# Minibinder variants against RlpA

The target was the endolytic peptidoglycan transglycosylase RlpA.

Target sequence: MSGGVASWYGREFEGRRTASGERFDPDEYTAAHRTLPFGSKVRVSRNGHSVVVRINDRGPFHGGRVIDLSQAAAEDLGIRSAGSGRVELAVLGDD

Starting binder: HLSPEQQLIKKGFEKFLKDNPEIKPENVKIVFLGGSNKPFLFDKNGEEVSVEILHKFLEYLIAWLAKQ

This is the structural model for those sequences.
């Protein structure tokens, strides 16, 4: 588990290639992370709410942020309207 | 008119090309969409580079930025 600032991708990135080879879909629950394996499931929590995202991209690349969320995930956490927000991350699925 | 963060990322891209000479600099350009700090790579035909090149670059960039 860790914490940090999250930001998000807008629809201007729709259809762009991610580092995993998937194309970005702003309505899927996905995220970019610097080191977690592609396919990792991460619970992202803020203000008593959480969502689960799948890592499919690399980043953020600068600015002290720990994760970049899809638009759908950011909206569910209130981060889209705020622009960014502090979150806690928990990697799921230690099978 | 690149932001300071975008300028740093572009420097990382230039270093990536020096360390990967099989990728010719005239055949690839870096683009920042929407004023963001998320880089994309395009070839000289205006098409996105292969996922292999993109992934290699982004992994390089993360490691390079951690050293700055």
């Amino acid at each position: 588990m860790s914490g940090g600032v999250a930001s998000w991708y807008g629809r201007e990135f729709e259809g762009r290639r991610t580092a995993s080879g998937e194309r970005f879909d702003p309505d899927e629950y996905t995220a970019a992370h610097r080191t977690l394996p592609f396919g990792s499931k991460v619970r992202v929590s803020r203000n008593g709410h959480s969502v689960v995202v799948r890592i499919n991209d690399r980043g953020p690349f600068h600015g002290g942020r720990v994760i970049d969320l899809s638009q759908a995930a950011a909206e569910d956490l209130g981060i889209r309207s705020a622009g960014s927000g502090r979150v806690e991350l928990a990697v799921l699925g230690d099978d | 008119h690149l932001s300071p963060e975008q300028q740093l990322i572009k420097k990382g891209f230039e270093k990536f090309l020096k360390d990967n000479p099989e990728i010719k600099p005239e055949n690839v350009k870096i683009v920042f969409l929407g004023g963001s700090n998320k880089p994309f790579l395009f070839d000289k035909n205006g098409e996105e580079v292969s996922v292999e090149i993109l992934h290699k670059f982004l992994e390089y960039l993360i490691a390079w930025l951690a050293k700055q």

All structures and binding outcomes here were computed, and none came from an assay.

## E5D and N37D

With E5D and N37D, predicted binding deteriorated, so the starting binder remained the working design. Binder D5 added a hydrogen bond to target H62. In a binder loop, D37 gained a salt bridge with target R65 and hydrogen bonds to the F61 and H62 backbone. It also approached target D68, and that repulsion may have outweighed the gains.

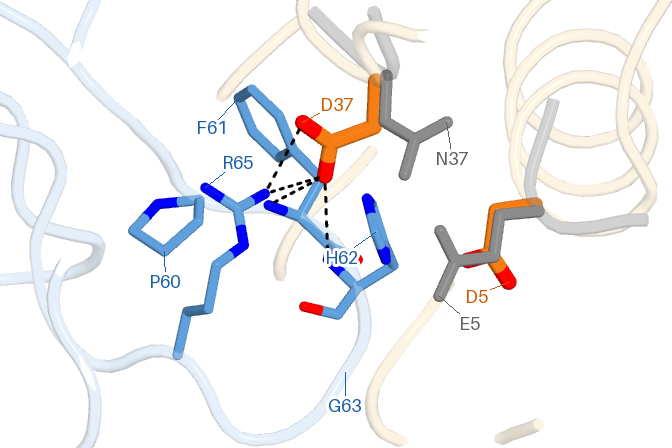
N37D and E5D near target F61, H62 and R65, with old side chains gray, new ones orange and target residues blue. The close-ups each come from a single predicted structure, whose polar contacts are dashed; a bond that most other predictions lack is treated as absent in the text.

## E5D and E48D

The binder bearing E5D and E48D was predicted to stick less well than the working design and was dropped. D5 again hydrogen-bonded to target H62. The shorter loop residue D48 kept salt bridges with target R16 and R23 but lost packing against R16 and a hydrogen bond to the R17 backbone, a possible cost.

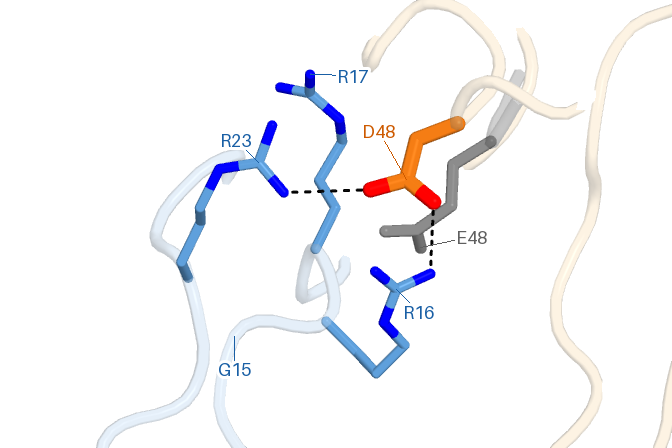
E48D beside target R16, R17 and R23.

## I9S, F40A and E48D

Applying I9S, F40A and E48D strengthened modelled binding, and this variant became the working design. In the binder's first helix, I9 had only grazed target F61, whereas S9 hydrogen-bonded to H62. F40A removed strand contacts with target F13 and R16, while binder L33 and S36 gained packing against E12 and F13, respectively. This time D48 kept all the glutamate's contacts. No mutation could be credited alone.

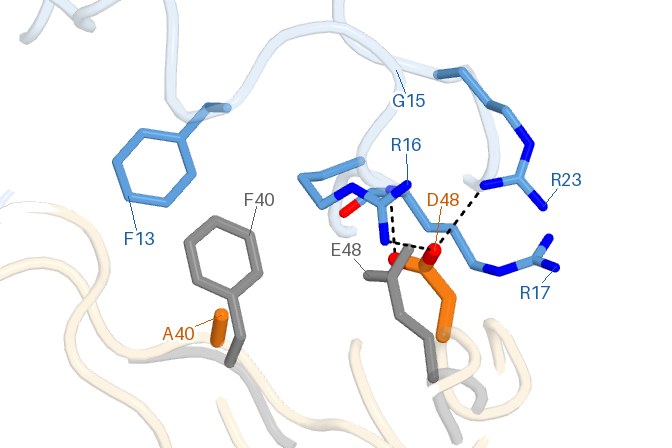
E48D and F40A with target F13, R16, R17 and R23.

## S9R and E59D

Predicted binding was about unchanged by S9R and E59D, which were not kept. Binder R9 traded the H62 hydrogen bond for packing and a backbone hydrogen bond at target F61, and binder E5 lost hold of H62. D59 preserved the salt bridge with target R58. Gains and losses may have cancelled.

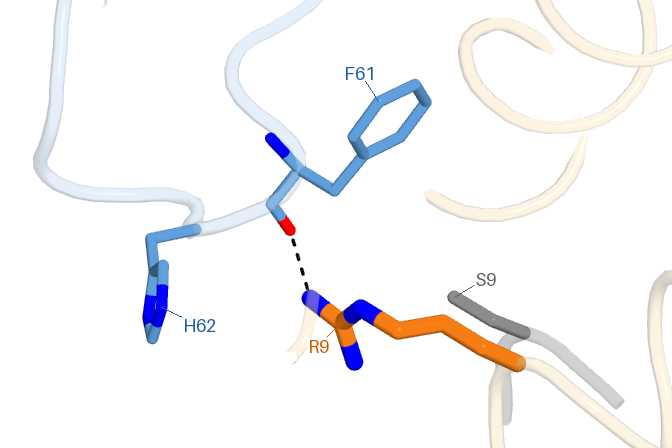
S9R near target F61 and H62.

## K38L and H55M

The variant carrying K38L and H55M was expected to bind far worse and was discarded. No reliable pose emerged. Binder K38 had lain against target Y9 and F13 while pairing with D57, a charge interaction leucine cannot make. H55, in the second helix, had contacted target A19 and F38, so either replacement could have been responsible.

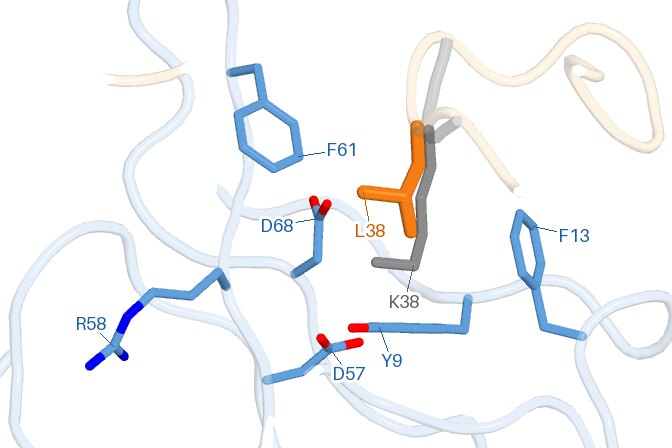
K38L with target Y9, F13 and D57.

## S36Y and I62K

S36Y with I62K weakened predicted binding sharply, leaving no dependable pose, and neither was retained. The binder's small S36 had rested against target F13, where tyrosine might not fit. Binder I62 had packed against target R34, R58 and F61, so lysine may have put positive charge beside two arginines.

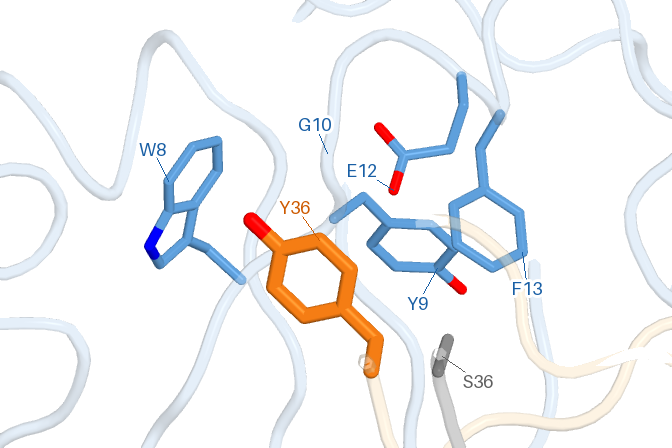
S36Y near target Y9, E12 and F13.

## E5D and N37D on the updated binder

This time E5D and N37D improved predicted binding, and both joined the working design. Binder D5 kept the existing contacts with target H62. D37, whose predecessor had only brushed H62, packed against it and paired with target R65. The earlier close approach to D68 was absent, which may explain why the same pair fared differently in this background.

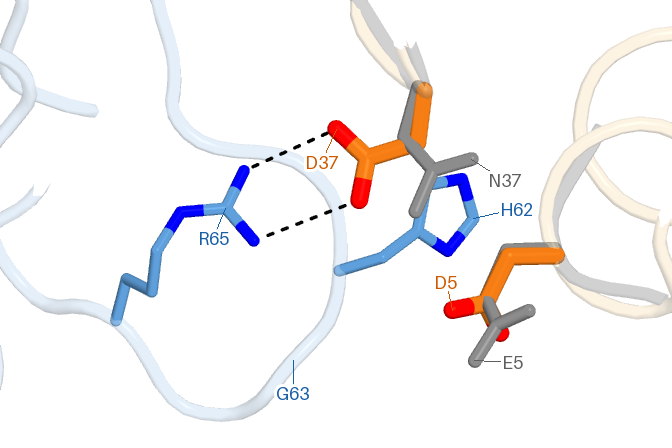
E5D and N37D beside target H62 and R65.

## K38M, L54D and L58V

The binder bearing K38M, L54D and L58V was predicted to stick far worse, had no reliable pose and was set aside. Methionine removed the charge that paired with target D57. In the second helix, L54 had packed against target R17 and T18, and L58 against R58 and F61. Aspartate and valine offered less nonpolar surface, so all three mutations were plausible causes.

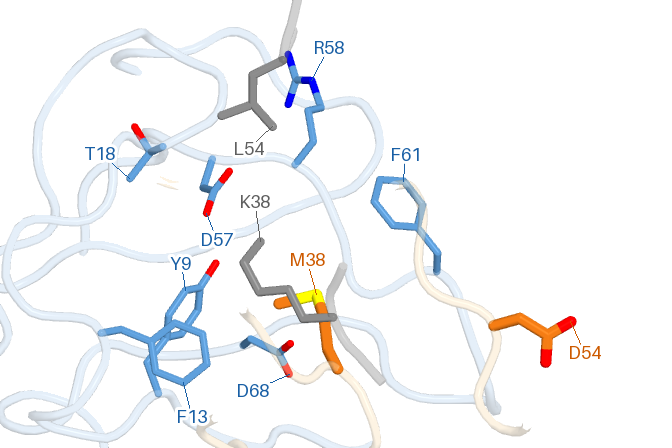
K38M and L54D with target Y9, F13, T18 and D57.

## D48A, V49H and I62D

Applying D48A, V49H and I62D greatly weakened modelled binding, and the variant was dropped without a trustworthy pose. Alanine could not sustain binder D48's salt bridges with target R16 and R23. V49 had made a backbone hydrogen bond to target R17. Aspartate at binder position 62, despite the nearby arginines, was probably a poor substitute for isoleucine against target F61.

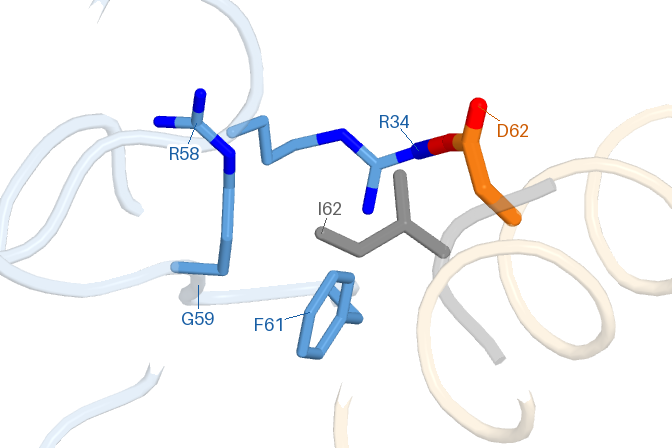
I62D near target R34, R58 and F61.

## D5N, E59L and L61F

Predicted binding deteriorated steeply with D5N, E59L and L61F, and the working design stood. None of the new residues held a steady target contact. The binder lost position 5's hold on target H62, position 59's salt bridge with R58 and position 61's packing against F61. Binder H55, I62 and L65 also lost contacts, suggesting a wider loosening of the second helix.

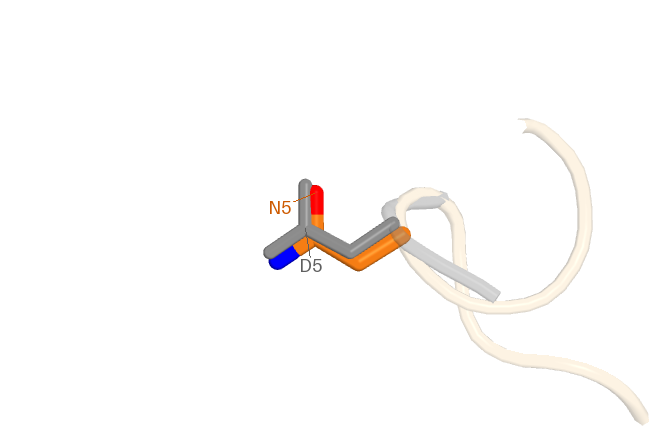
D5N, with the old binder laid onto the new pose and no target residue close enough to draw.

## D5Q and I62W

The variant with D5Q and I62W was expected to bind far worse and was not kept. Binder Q5 preserved the contacts with target H62. W62 still touched target R34 and F61 but lost R58, and binder H55 lost A19. The bulky ring may have disturbed the helix's seating, although its effect was not isolated.

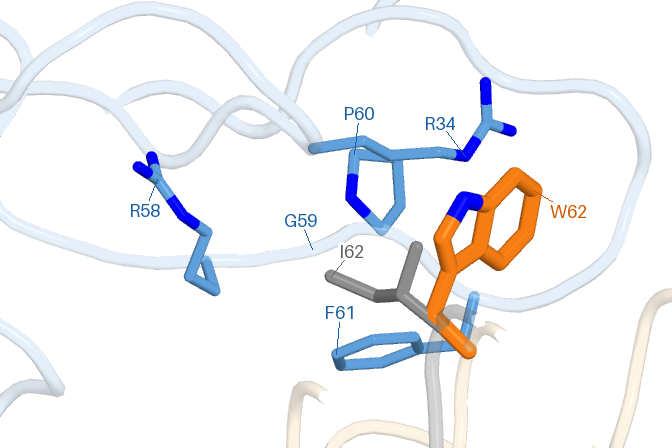
I62W with target R34, R58 and F61.

## G34S, D37E and L58E

G34S, D37E and L58E together weakened predicted binding greatly and were discarded. Binder S34 gained packing against target E12. E37 kept the R65 salt bridge but came near target D68, while E58 lost packing against target R58 and approached D57. These two like-charge encounters offered a plausible explanation.

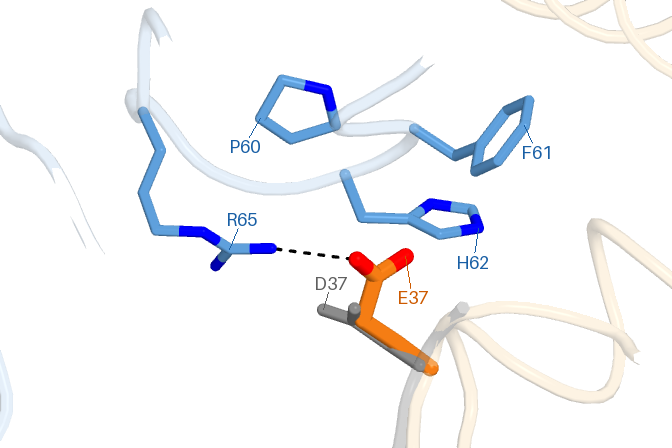
D37E beside target H62 and R65.

## K15A and L58K

With K15A and L58K, predicted binding improved, and the variant became the working design. Binder position 15 made no steady target contact before or after. K58 preserved leucine's packing against target R58 and F61 and added a salt bridge with D57, suiting a site both nonpolar and acidic. Binder K38 gave up its D57 pairing and gained contacts with target D68 and the W8 backbone, though it neared R65. The new charge pairing probably helped, but K15A was not tested separately.

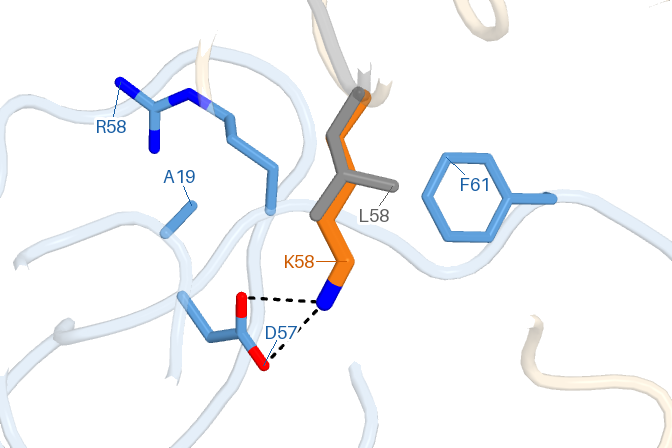
L58K with target D57, R58 and F61.

## D5T and V49M

The binder bearing D5T and V49M was predicted to stick far worse and was dropped. Binder T5 retained the contacts with target H62, while M49 lost the backbone hydrogen bond to target R17. That small change did not readily explain so large a decline.

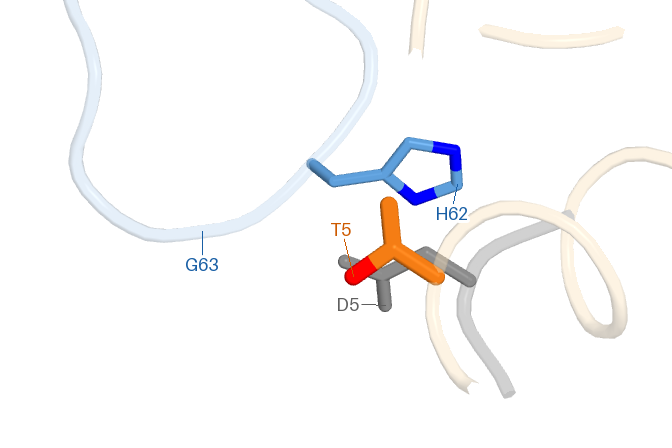
D5T near target H62 and G63.

## K38R and L54Y

Applying K38R and L54Y sharply weakened modelled binding, so neither was carried forward. Binder R38 kept most of lysine's contacts, including a salt bridge with target D68, but no longer packed against that residue. Y54 kept target R17 and T18 but lost A19. The larger side chains may have fitted poorly, though the contacts gave little evidence why.

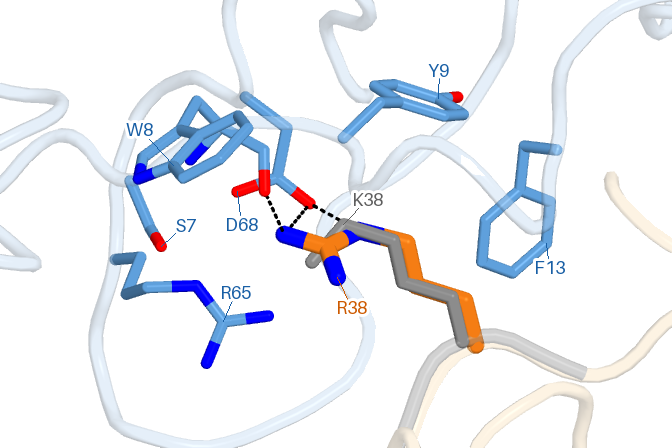
K38R with target W8, Y9, F13, R65 and D68.

## D48E and V51P

Predicted binding deteriorated with D48E and V51P, leaving the working design in place. Binder E48 added a salt bridge with target R17, and P51 added packing there. However, binder F42 lost contact with target R16, and L54 with A19. Proline may have distorted the second helix enough to offset the gains.

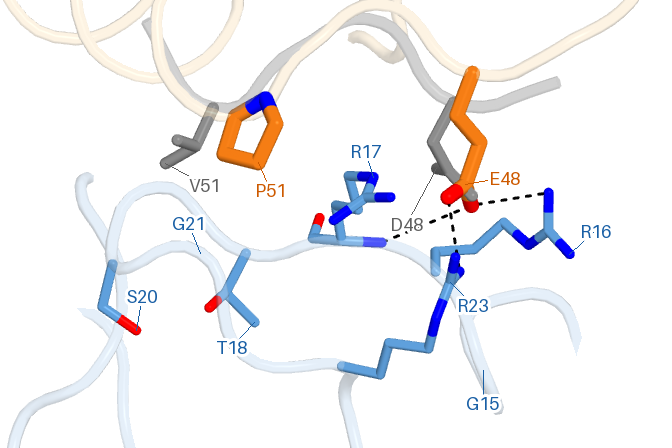
D48E and V51P near target R16, R17, G21 and R23.

## The final design and the target's preferences

The best design carried E5D, I9S, K15A, N37D, F40A, E48D and L58K. It was predicted to bind far better than the start, with a confidently modelled interface.

Final binder: HLSPDQQLSKKGFEAFLKDNPEIKPENVKIVFLGGSDKPALFDKNGEDVSVEILHKFKEYLIAWLAKQ

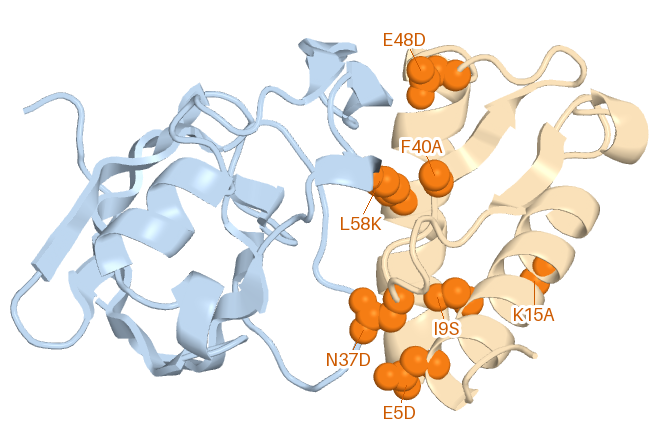
The final complex, with the target pale blue, the binder pale orange and side chains that differ from the start as orange spheres.

The predictions favored nonpolar packing around target F61, supplied by binder P39, L61, I62, L65 and the stem of K58. Target H62 was held by binder D5, L8, S9 and D37, including hydrogen bonds from D5 and S9. Binder L33, S36 and K38 covered target F13, while L54 and H55 spanned R17 to A19 and F38.

Charge was favored where it had a specific partner. Acidic binder residues at 37, 48 and 59 met target R65, the R16/R23 pair and R58, respectively. Lysines at binder positions 38 and 58 met target D68 and D57.

The predictions argued against placing acids near target D57 or D68. Every variant that replaced binder K38, V49, L54 or I62 also fared far worse, and the one with proline at 51 fared worse. Because mutations always came in groups, these were warnings about combinations and did not establish the effect of any single residue.